# Mutating an antibody Fv against a Fructobacillus single-stranded DNA-binding protein

This site on the single-stranded DNA-binding protein of Fructobacillus fructosus posed a mixed chemical problem. Acidic and basic side chains lay among aromatic rings and exposed backbone, so a binder had to cover nonpolar surface while finding partners for the polar groups it took out of water.

Target sequence (possibly one domain of the protein): MINRVVLTGRLTKDVEVRYTQSGVAVGSFNLAVQRPFKDANGERESDFINAVIWRKAAENFANFTGKGALVAIEGRLQTRN

Starting Fv: VH: QVQLTESGPGLVAPSQSLSITCTVSGFSIVGQKMHWVRQPPGKGLEWLVVILNERNIDYNSALKSRLSISKDNSKSQVFLKMNSLQTDDTAMYYCARTLAIAYWGQGTTLTVSS VL: DIELTQSPATLSVTPGDSVSLSCRASQSVKQQLHWYQQKSHESPRLLIKYAFVLESGIPSRFSGSGSGTDFTLSINSVETEDFGMYFCQQNYEYPYTFGGGTKLEIK

This is the structural model for those sequences.
């Protein structure tokens, strides 16, 4: 089944890194994605998307980015409680 | 090979300003978090500041009024300025990089004395 | 600011002994706790990142444990090259802070 998400946006905070017991890096972050249209006041709203990145990519992402960084991500949509 | 080298004035009189430079080789400082940390003689470590870019800087709040930091990506240099120096600012000053601070310079000594 | 309290201040041991160094945070730092070694006249050297992850090139006799507020650095069978200062450091929130250090010295 197809499940692909591609987003461009800005980090709302630094990536939070942790490691699993097996030594796998996990990065948690929140992405502000500006909507493509303006409201009646000429302003654009943002959607705020929580995301997780794994392994070496998590370490690299956290090291090369910070709050306010413009990034592009590709992944899959997952629901959580 | 990653290398960080601090350079500064060595000896400065009280009330003057510190300017120290970190020159980096072996990696690009573009988009890299760069830190300054100091260590008074025979004492522990004190984190001063981190810079990612001009819009993303976090200072130690106890020193914020006296510190400024900037970065010149084209020269691979990071600059620290501290105003209103006093004798208790005497320390080794290190630059360093990464999220868990893995790469440290050799340090440069600052002595504040009449 | 998050205060990190290291104990003991000094450990006097004989090579071959196994030791544990404690770091206690004034509030939870989750896994955002790192351990450094500093020998005389040298820059700090990262040993353990994120509580338990051994930095590349660090001997396996070093290990870390803990989460939240209580953390331990363990050295199994101390070698003569291990004597020096050990610091913990948190990067959970600004300002980043270091512990006061534990001196590991020869008995």
């Amino acid at each position: 089944m197809i499940n692909r998400v591609v987003l461009t946006g800005r980090l709302t905070k630094d990536v939070e890194v942790r490691y699993t017991q097996s030594g796998v890096a996990v990065g948690s972050f929140n992405l502000a994605v500006q909507r493509p249209f303006k409201d009646a006041n000429g302003e654009r709203e943002s959607d705020f998307i929580n995301a997780v990145i794994w392994r070496k990519a998590a370490e690299n992402f956290a090291n090369f980015t910070g709050k306010g960084a413009l990034v592009a991500i590709e992944g899959r949509l997952q629901t959580r409680n | 090979q990653v290398q960080l080298t601090e350079s500064g004035p060595g000896l400065v009189a009280p009330s003057q300003s510190l300017s120290i430079t970190c020159t980096v080789s072996g990696f690009s400082i573009v988009g890299q978090k760069m830190h300054w940390v100091r260590q008074p003689p025979g004492k522990g470590l004190e984190w001063l500041v981190v810079i990612l870019n001009e819009r993303n800087i976090d200072y130690n709040s106890a020193l914020k009024s006296r510190l400024s930091i900037s970065k010149d990506n084209s020269k691979s240099q990071v600059f620290l300025k501290m105003n209103s120096l006093q004798t208790d600012d005497t320390a080794m000053y290190y630059c360093a990089r990464t999220l868990a601070i893995a790469y440290w310079g050799q340090g440069t000594t600052l002595t504040v004395s009449s | 600011d998050i205060e990190l309290t290291q104990s003991p201040a000094t450990l006097s041991v004989t090579p071959g002994d196994s030791v544990s160094l404690s770091c206690r945070a004034s509030q939870s730092v989750k896994q955002q706790l790192h351990w450094y070694q500093q020998k005389s006249h040298e820059s700090p050297r990262l040993l353990i990142k994120y509580a338990f992850v051994l930095e590349s090139g660090i001997p396996s006799r070093f290990s870390g444990s803990g989460s939240g507020t209580d953390f331990t650095l363990s050295i199994n069978s101390v070698e003569t090259e291990d004597f020096g200062m050990y610091f913990c450091q948190q990067n959970y929130e600004y300002p980043y802070t270091f512990g006061g250090g534990t001196k590991l010295e020869i008995k």

All structures and binding outcomes here came from a model, and none was measured. Residues are numbered sequentially along each chain, with the antibody's marked heavy or light. Each candidate was made from, and compared with, the best design so far, called the reference.

## L to I at heavy position 52

Changing L to I at heavy position 52, in CDR-H2, was predicted to strengthen binding. Both isomers rested against target T65. Elsewhere, light K30 gained packing with target E16 and light Y94 with target D14, while light K49 lost its salt bridge to target E59. The different branching may have adjusted how the Fv sat. This candidate became the reference.

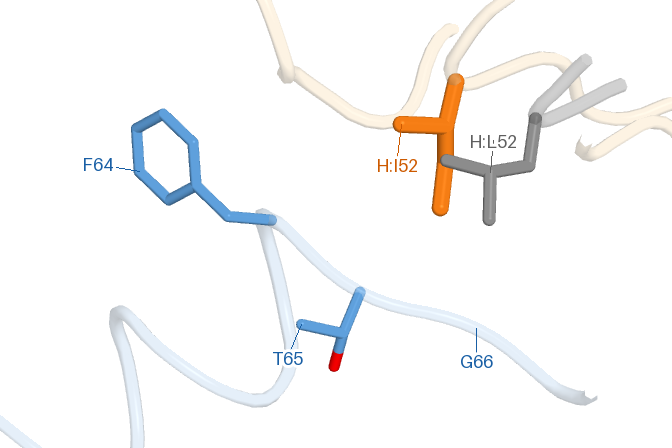
L to I at heavy position 52, with the old side chain gray, the new one orange, and target F64, T65 and G66 blue. The close-ups each come from a single predicted structure, whose polar contacts are dashed; the text goes by what most predictions agree on, which may be fewer bonds.

## V to T at heavy position 30, Q to M at heavy 32

The candidate with V to T at heavy position 30 and Q to M at heavy position 32 was expected to be a weaker binder. These CDR-H1 contacts stayed much the same: position 30 grazed target F64 and position 32 lay against it. Light K30 lost its packing with target E16, but neither mutation could be singled out, and both were dropped.

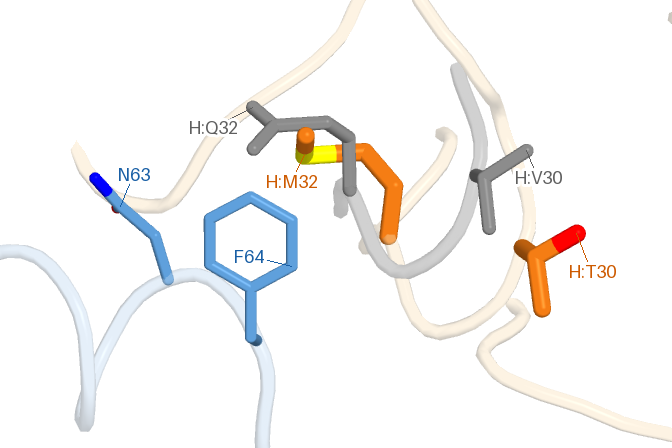
Q to M at heavy position 32 and V to T at heavy position 30, with target N63 and F64.

## T to N at heavy position 98, L to A at heavy 99

In CDR-H3, T to N at heavy position 98 with L to A at heavy position 99 was predicted to be advantageous. Where threonine had only brushed target N63, asparagine packed against it and formed a hydrogen bond. Alanine exchanged leucine's contact with target V17 for one with target A62, keeping the backbone hydrogen bond to N63.

Light Q31 and Q32 gained packing with target R18 and E16 respectively, and the light K49 salt bridge returned. A longer polar side chain beside a smaller neighbor may have suited the target helix better. Both mutations were carried forward.

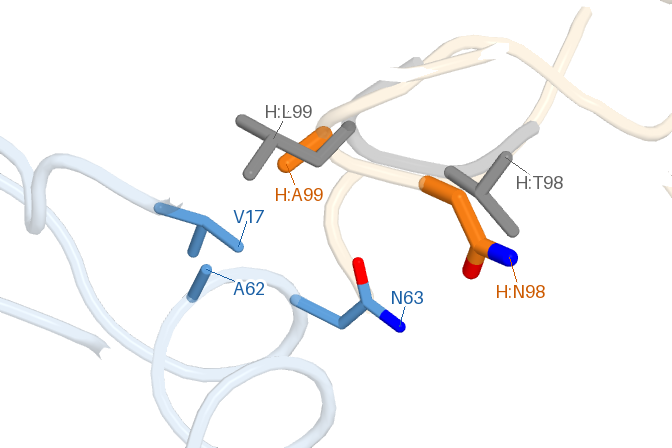
L to A at heavy position 99 and T to N at heavy position 98, with target V17, A62 and N63.

## Y to L at light position 50

Y to L at light position 50, in CDR-L2, was predicted to weaken binding greatly. The tyrosine had lain against target V17, Y19 and E59, and with leucine the Fv could not be placed reliably. A broad, flat ring probably spanned these residues in a way that a short, branched chain could not. Tyrosine stayed.

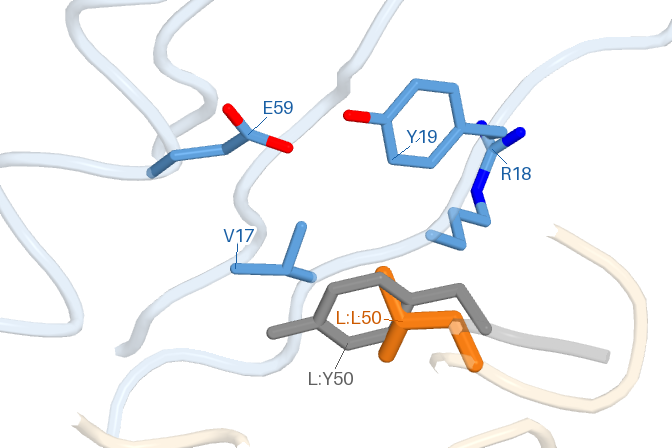
Y to L at light position 50, with target V17, R18, Y19 and E59.

## Y to L at light position 96

Mutating Y to L at light position 96 was predicted to be tolerated, with little change. This CDR-L3 tyrosine had only skimmed target D14, and leucine made no lasting contact, so there was apparently little to lose. The reference stood.

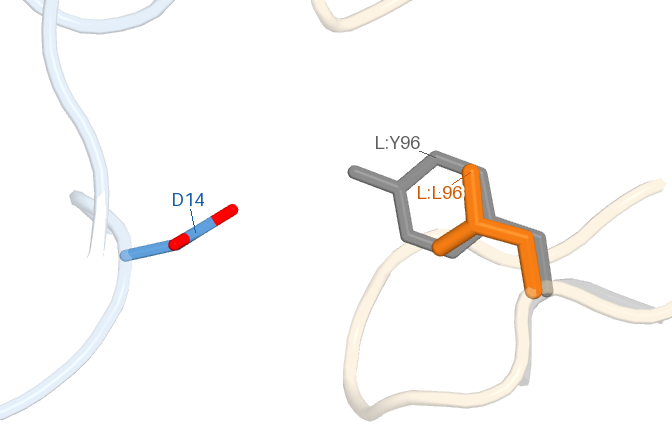
Y to L at light position 96, with target D14.

## N to G at heavy position 98

With N to G at heavy position 98, the candidate was expected to be a much weaker binder. Glycine gave up the hydrogen bond and packing with target N63. New packing of heavy A99 on that residue and a hydrogen bond from light Y96 to target D14 did not compensate. The amide thus appeared important, though glycine may also have loosened the loop. Asparagine was retained.

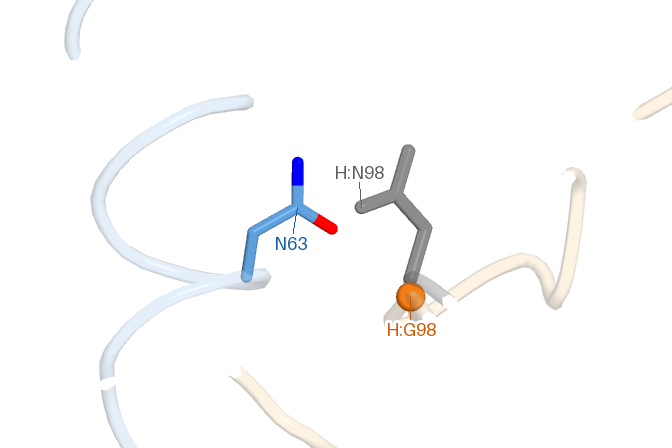
N to G at heavy position 98, with target N63.

## V to T at heavy position 30, D to H at heavy 58

Pairing V to T at heavy position 30 with D to H at heavy position 58 was predicted to leave binding about unchanged. Heavy position 30 remained at the fringe of target F64. In CDR-H2, histidine removed a negative charge near target D14, packed against target K67 and hydrogen-bonded to its backbone. Light Y96 also gained a hydrogen bond to target D14. These favorable-looking contacts did not explain the flat result, and the pair was not adopted.

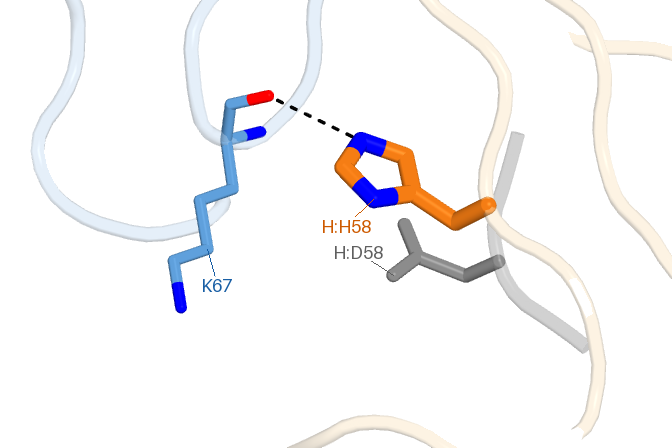
D to H at heavy position 58, with target K67.

## I to L at heavy position 52, N to G at heavy 56, Q to N at light 31

Together, I to L at heavy position 52, N to G at heavy position 56 and Q to N at light position 31 were predicted to be very damaging. Leucine touched target T65 and G66, but glycine lost the hydrogen bond to the target K67 backbone. The shorter light N31 still met target R18 but no longer bonded to the target Y19 backbone.

Target N63 also lost its packing with heavy K33 and its hydrogen bond with heavy N98. The missing hydrogen bonds were a plausible cause, though no single mutation could be blamed. None was kept.

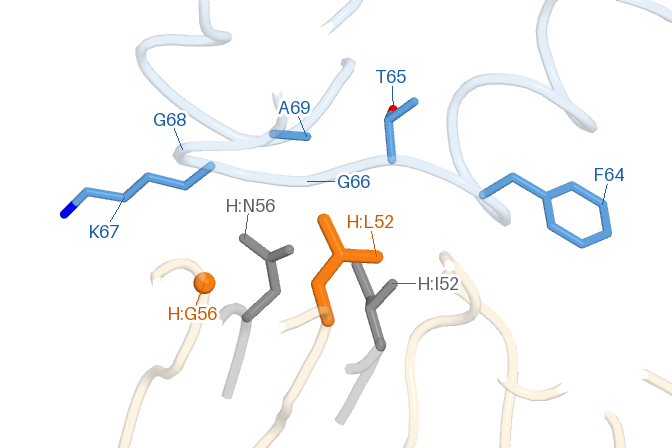
I to L at heavy position 52 and N to G at heavy position 56, with target F64, T65, G66, K67, G68 and A69.

## Y to R at light position 94

Y to R at light position 94, in CDR-L3, was predicted to weaken binding. Tyrosine had both packed against target D14 and hydrogen-bonded to it. Arginine formed a salt bridge there and light Y96 added a hydrogen bond, but heavy K33 lost its own bridge to that carboxylate. The two cations may have competed for one partner. The reference kept tyrosine.

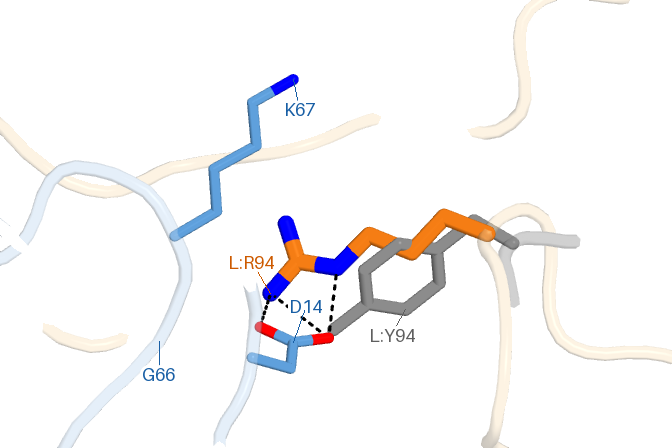
Y to R at light position 94, with target D14, G66 and K67.

## Y to K at light position 50

The candidate carrying Y to K at light position 50 was expected to be a far weaker binder. No dependable arrangement of the complex emerged without the ring that had covered target V17, Y19 and E59. Lysine could in principle pair with that glutamate, but its result, like leucine's, suggested a need for aromatic surface. It was set aside.

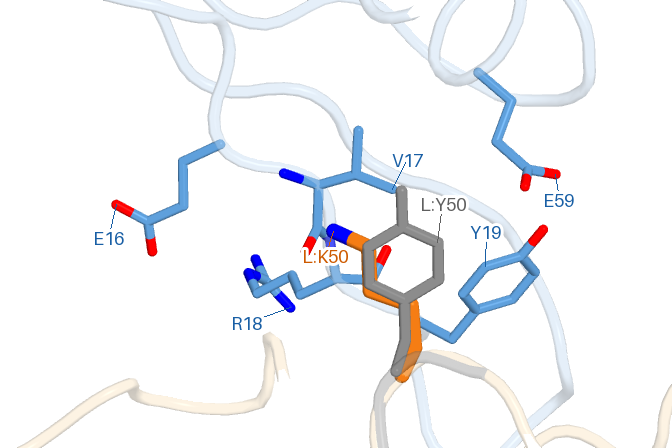
Y to K at light position 50, overlaid on the reference's pose, with target E16, V17, R18, Y19 and E59.

## Y to L at light position 92

Changing Y to L at light position 92, in CDR-L3, was predicted to be roughly neutral. A glancing contact with target E16 disappeared, and had probably contributed little. The mutation was not carried forward.

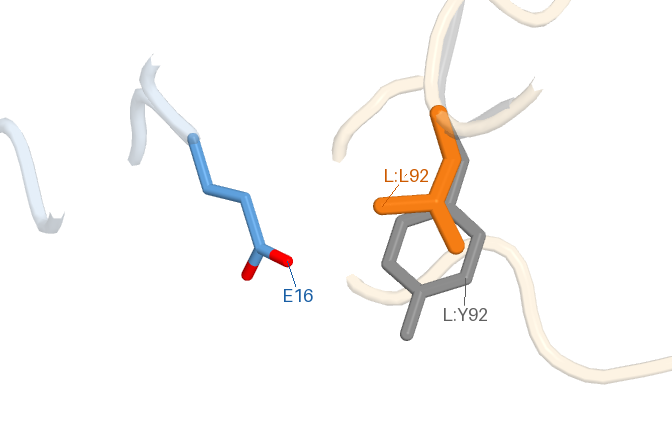
Y to L at light position 92, with target E16.

## Q to E at heavy position 32, Y to L at light 50, F to L at light 52

Combining Q to E at heavy position 32, Y to L at light position 50 and F to L at light position 52 was predicted to weaken binding severely. In the reference, heavy Q32 had met target F64 and both light-chain rings had met target Y19. The candidate's placement was too uncertain to assign contacts. Losing light Y50 had been very damaging alone, so little could be inferred about the other mutations. All three were discarded.

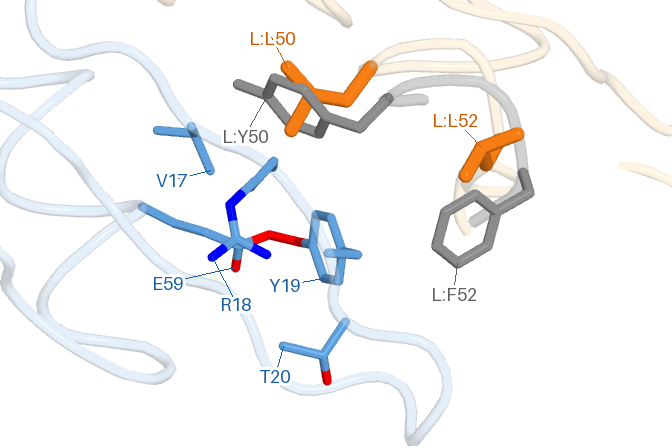
Y to L at light position 50 and F to L at light position 52, with target V17, R18, Y19, T20 and E59.

## D to H at heavy position 58, A to D at heavy 102, V to L at light 53

With D to H at heavy position 58, A to D at heavy position 102 and V to L at light position 53, the candidate was expected to be a stronger binder. Histidine again engaged target K67 and removed the like charge near target D14. Heavy position 102, in CDR-H3, had no persistent contact before or after, and in CDR-L2 the larger leucine took over valine's packing against target Y19.

Light Y96 gained a hydrogen bond to target D14, while light Q31 lost its bond to the target Y19 backbone and light K49 its salt bridge. Because histidine had brought no gain in its earlier pairing, the other mutations may have contributed, but neither was tested alone. All three entered the reference.

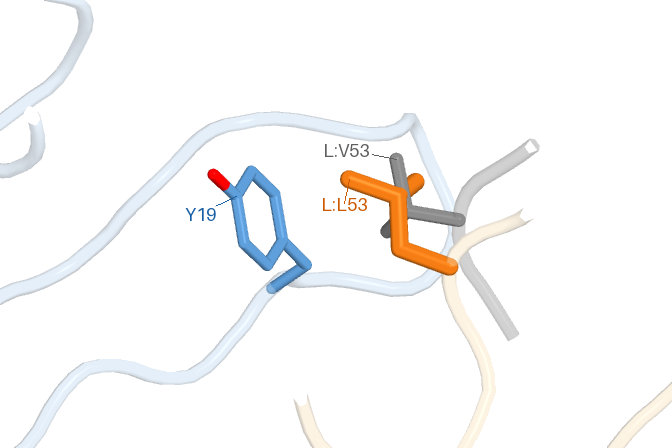
V to L at light position 53, with target Y19.

## R to A at heavy position 55

R to A at heavy position 55 was predicted to make little difference. Although it sat in CDR-H2, neither side chain held a consistent contact with the target, which probably explained the indifference. Arginine stayed.

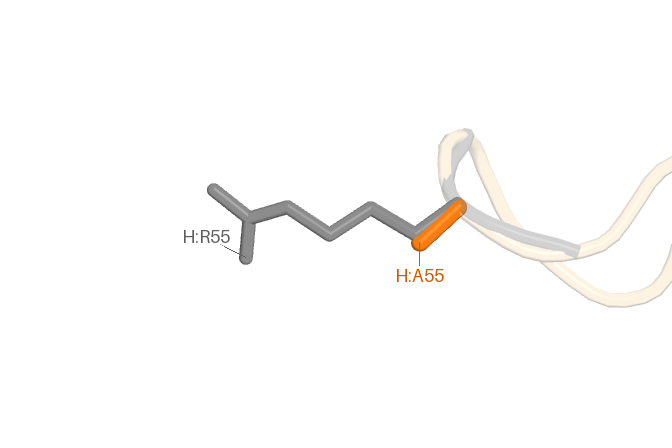
R to A at heavy position 55, with no target residue near enough to draw.

## Q to R at heavy position 32

Mutating Q to R at heavy position 32 was predicted to strengthen binding. Both residues leaned on target F64, so the contacts alone did not account for the gain. Arginine's flat, charged end can make a cation–π interaction with a ring, a possible reason that would not apply to the methionine or glutamate tried here in combinations. The mutation was kept.

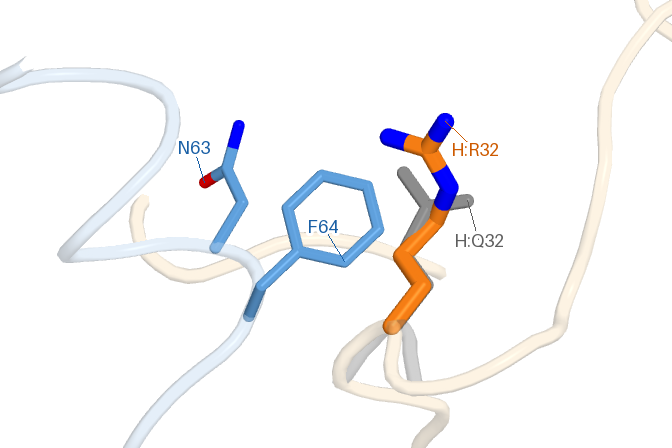
Q to R at heavy position 32, with target N63 and F64.

## The resulting Fv

That candidate was the best overall. It had a confidently modelled interface and was expected to be a much stronger binder than the starting Fv. Its new residues were heavy R32, I52, H58, N98, A99 and D102, and light L53.

Final Fv: VH: QVQLTESGPGLVAPSQSLSITCTVSGFSIVGRKMHWVRQPPGKGLEWLVVIINERNIHYNSALKSRLSISKDNSKSQVFLKMNSLQTDDTAMYYCARNAAIDYWGQGTTLTVSS VL: DIELTQSPATLSVTPGDSVSLSCRASQSVKQQLHWYQQKSHESPRLLIKYAFLLESGIPSRFSGSGSGTDFTLSINSVETEDFGMYFCQQNYEYPYTFGGGTKLEIK

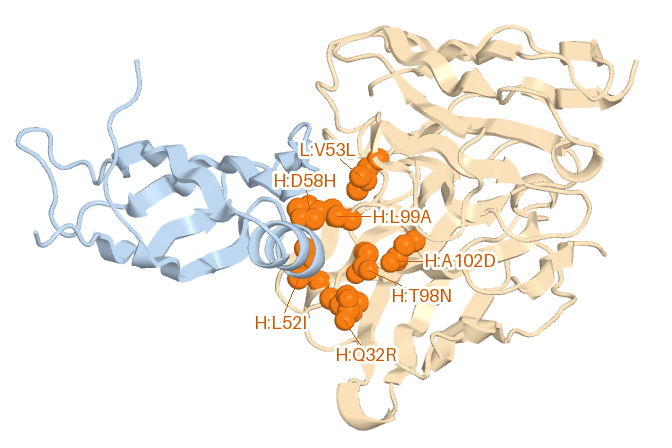
The whole final complex, with the target pale blue, the binder pale orange and the side chains that differ from the start as orange spheres.

## What the target asked of a binder

Along target A62 to K67, the predictions favored an amide at heavy 98 for target N63, arginine at heavy 32 against target F64, and isoleucine over leucine at heavy 52. The best design also had a small residue at heavy 99 and hydrogen-bonding side chains at heavy 56 and 58 for the target K67 backbone, although these were never varied alone.

Across target V17 and Y19, the predictions strongly favored tyrosine at light 50, accompanied by a nonpolar residue at light 53. Among the acids, target E16 paired with light K30, and target D14 with heavy K33 and light Y94.

The changes to avoid, by prediction, were leucine or lysine at light 50, glycine at heavy 98, a competing cation at light 94, and shortening several hydrogen-bonding side chains at once. Heavy 55 and light 92 and 96 tolerated smaller residues, with no expected gain.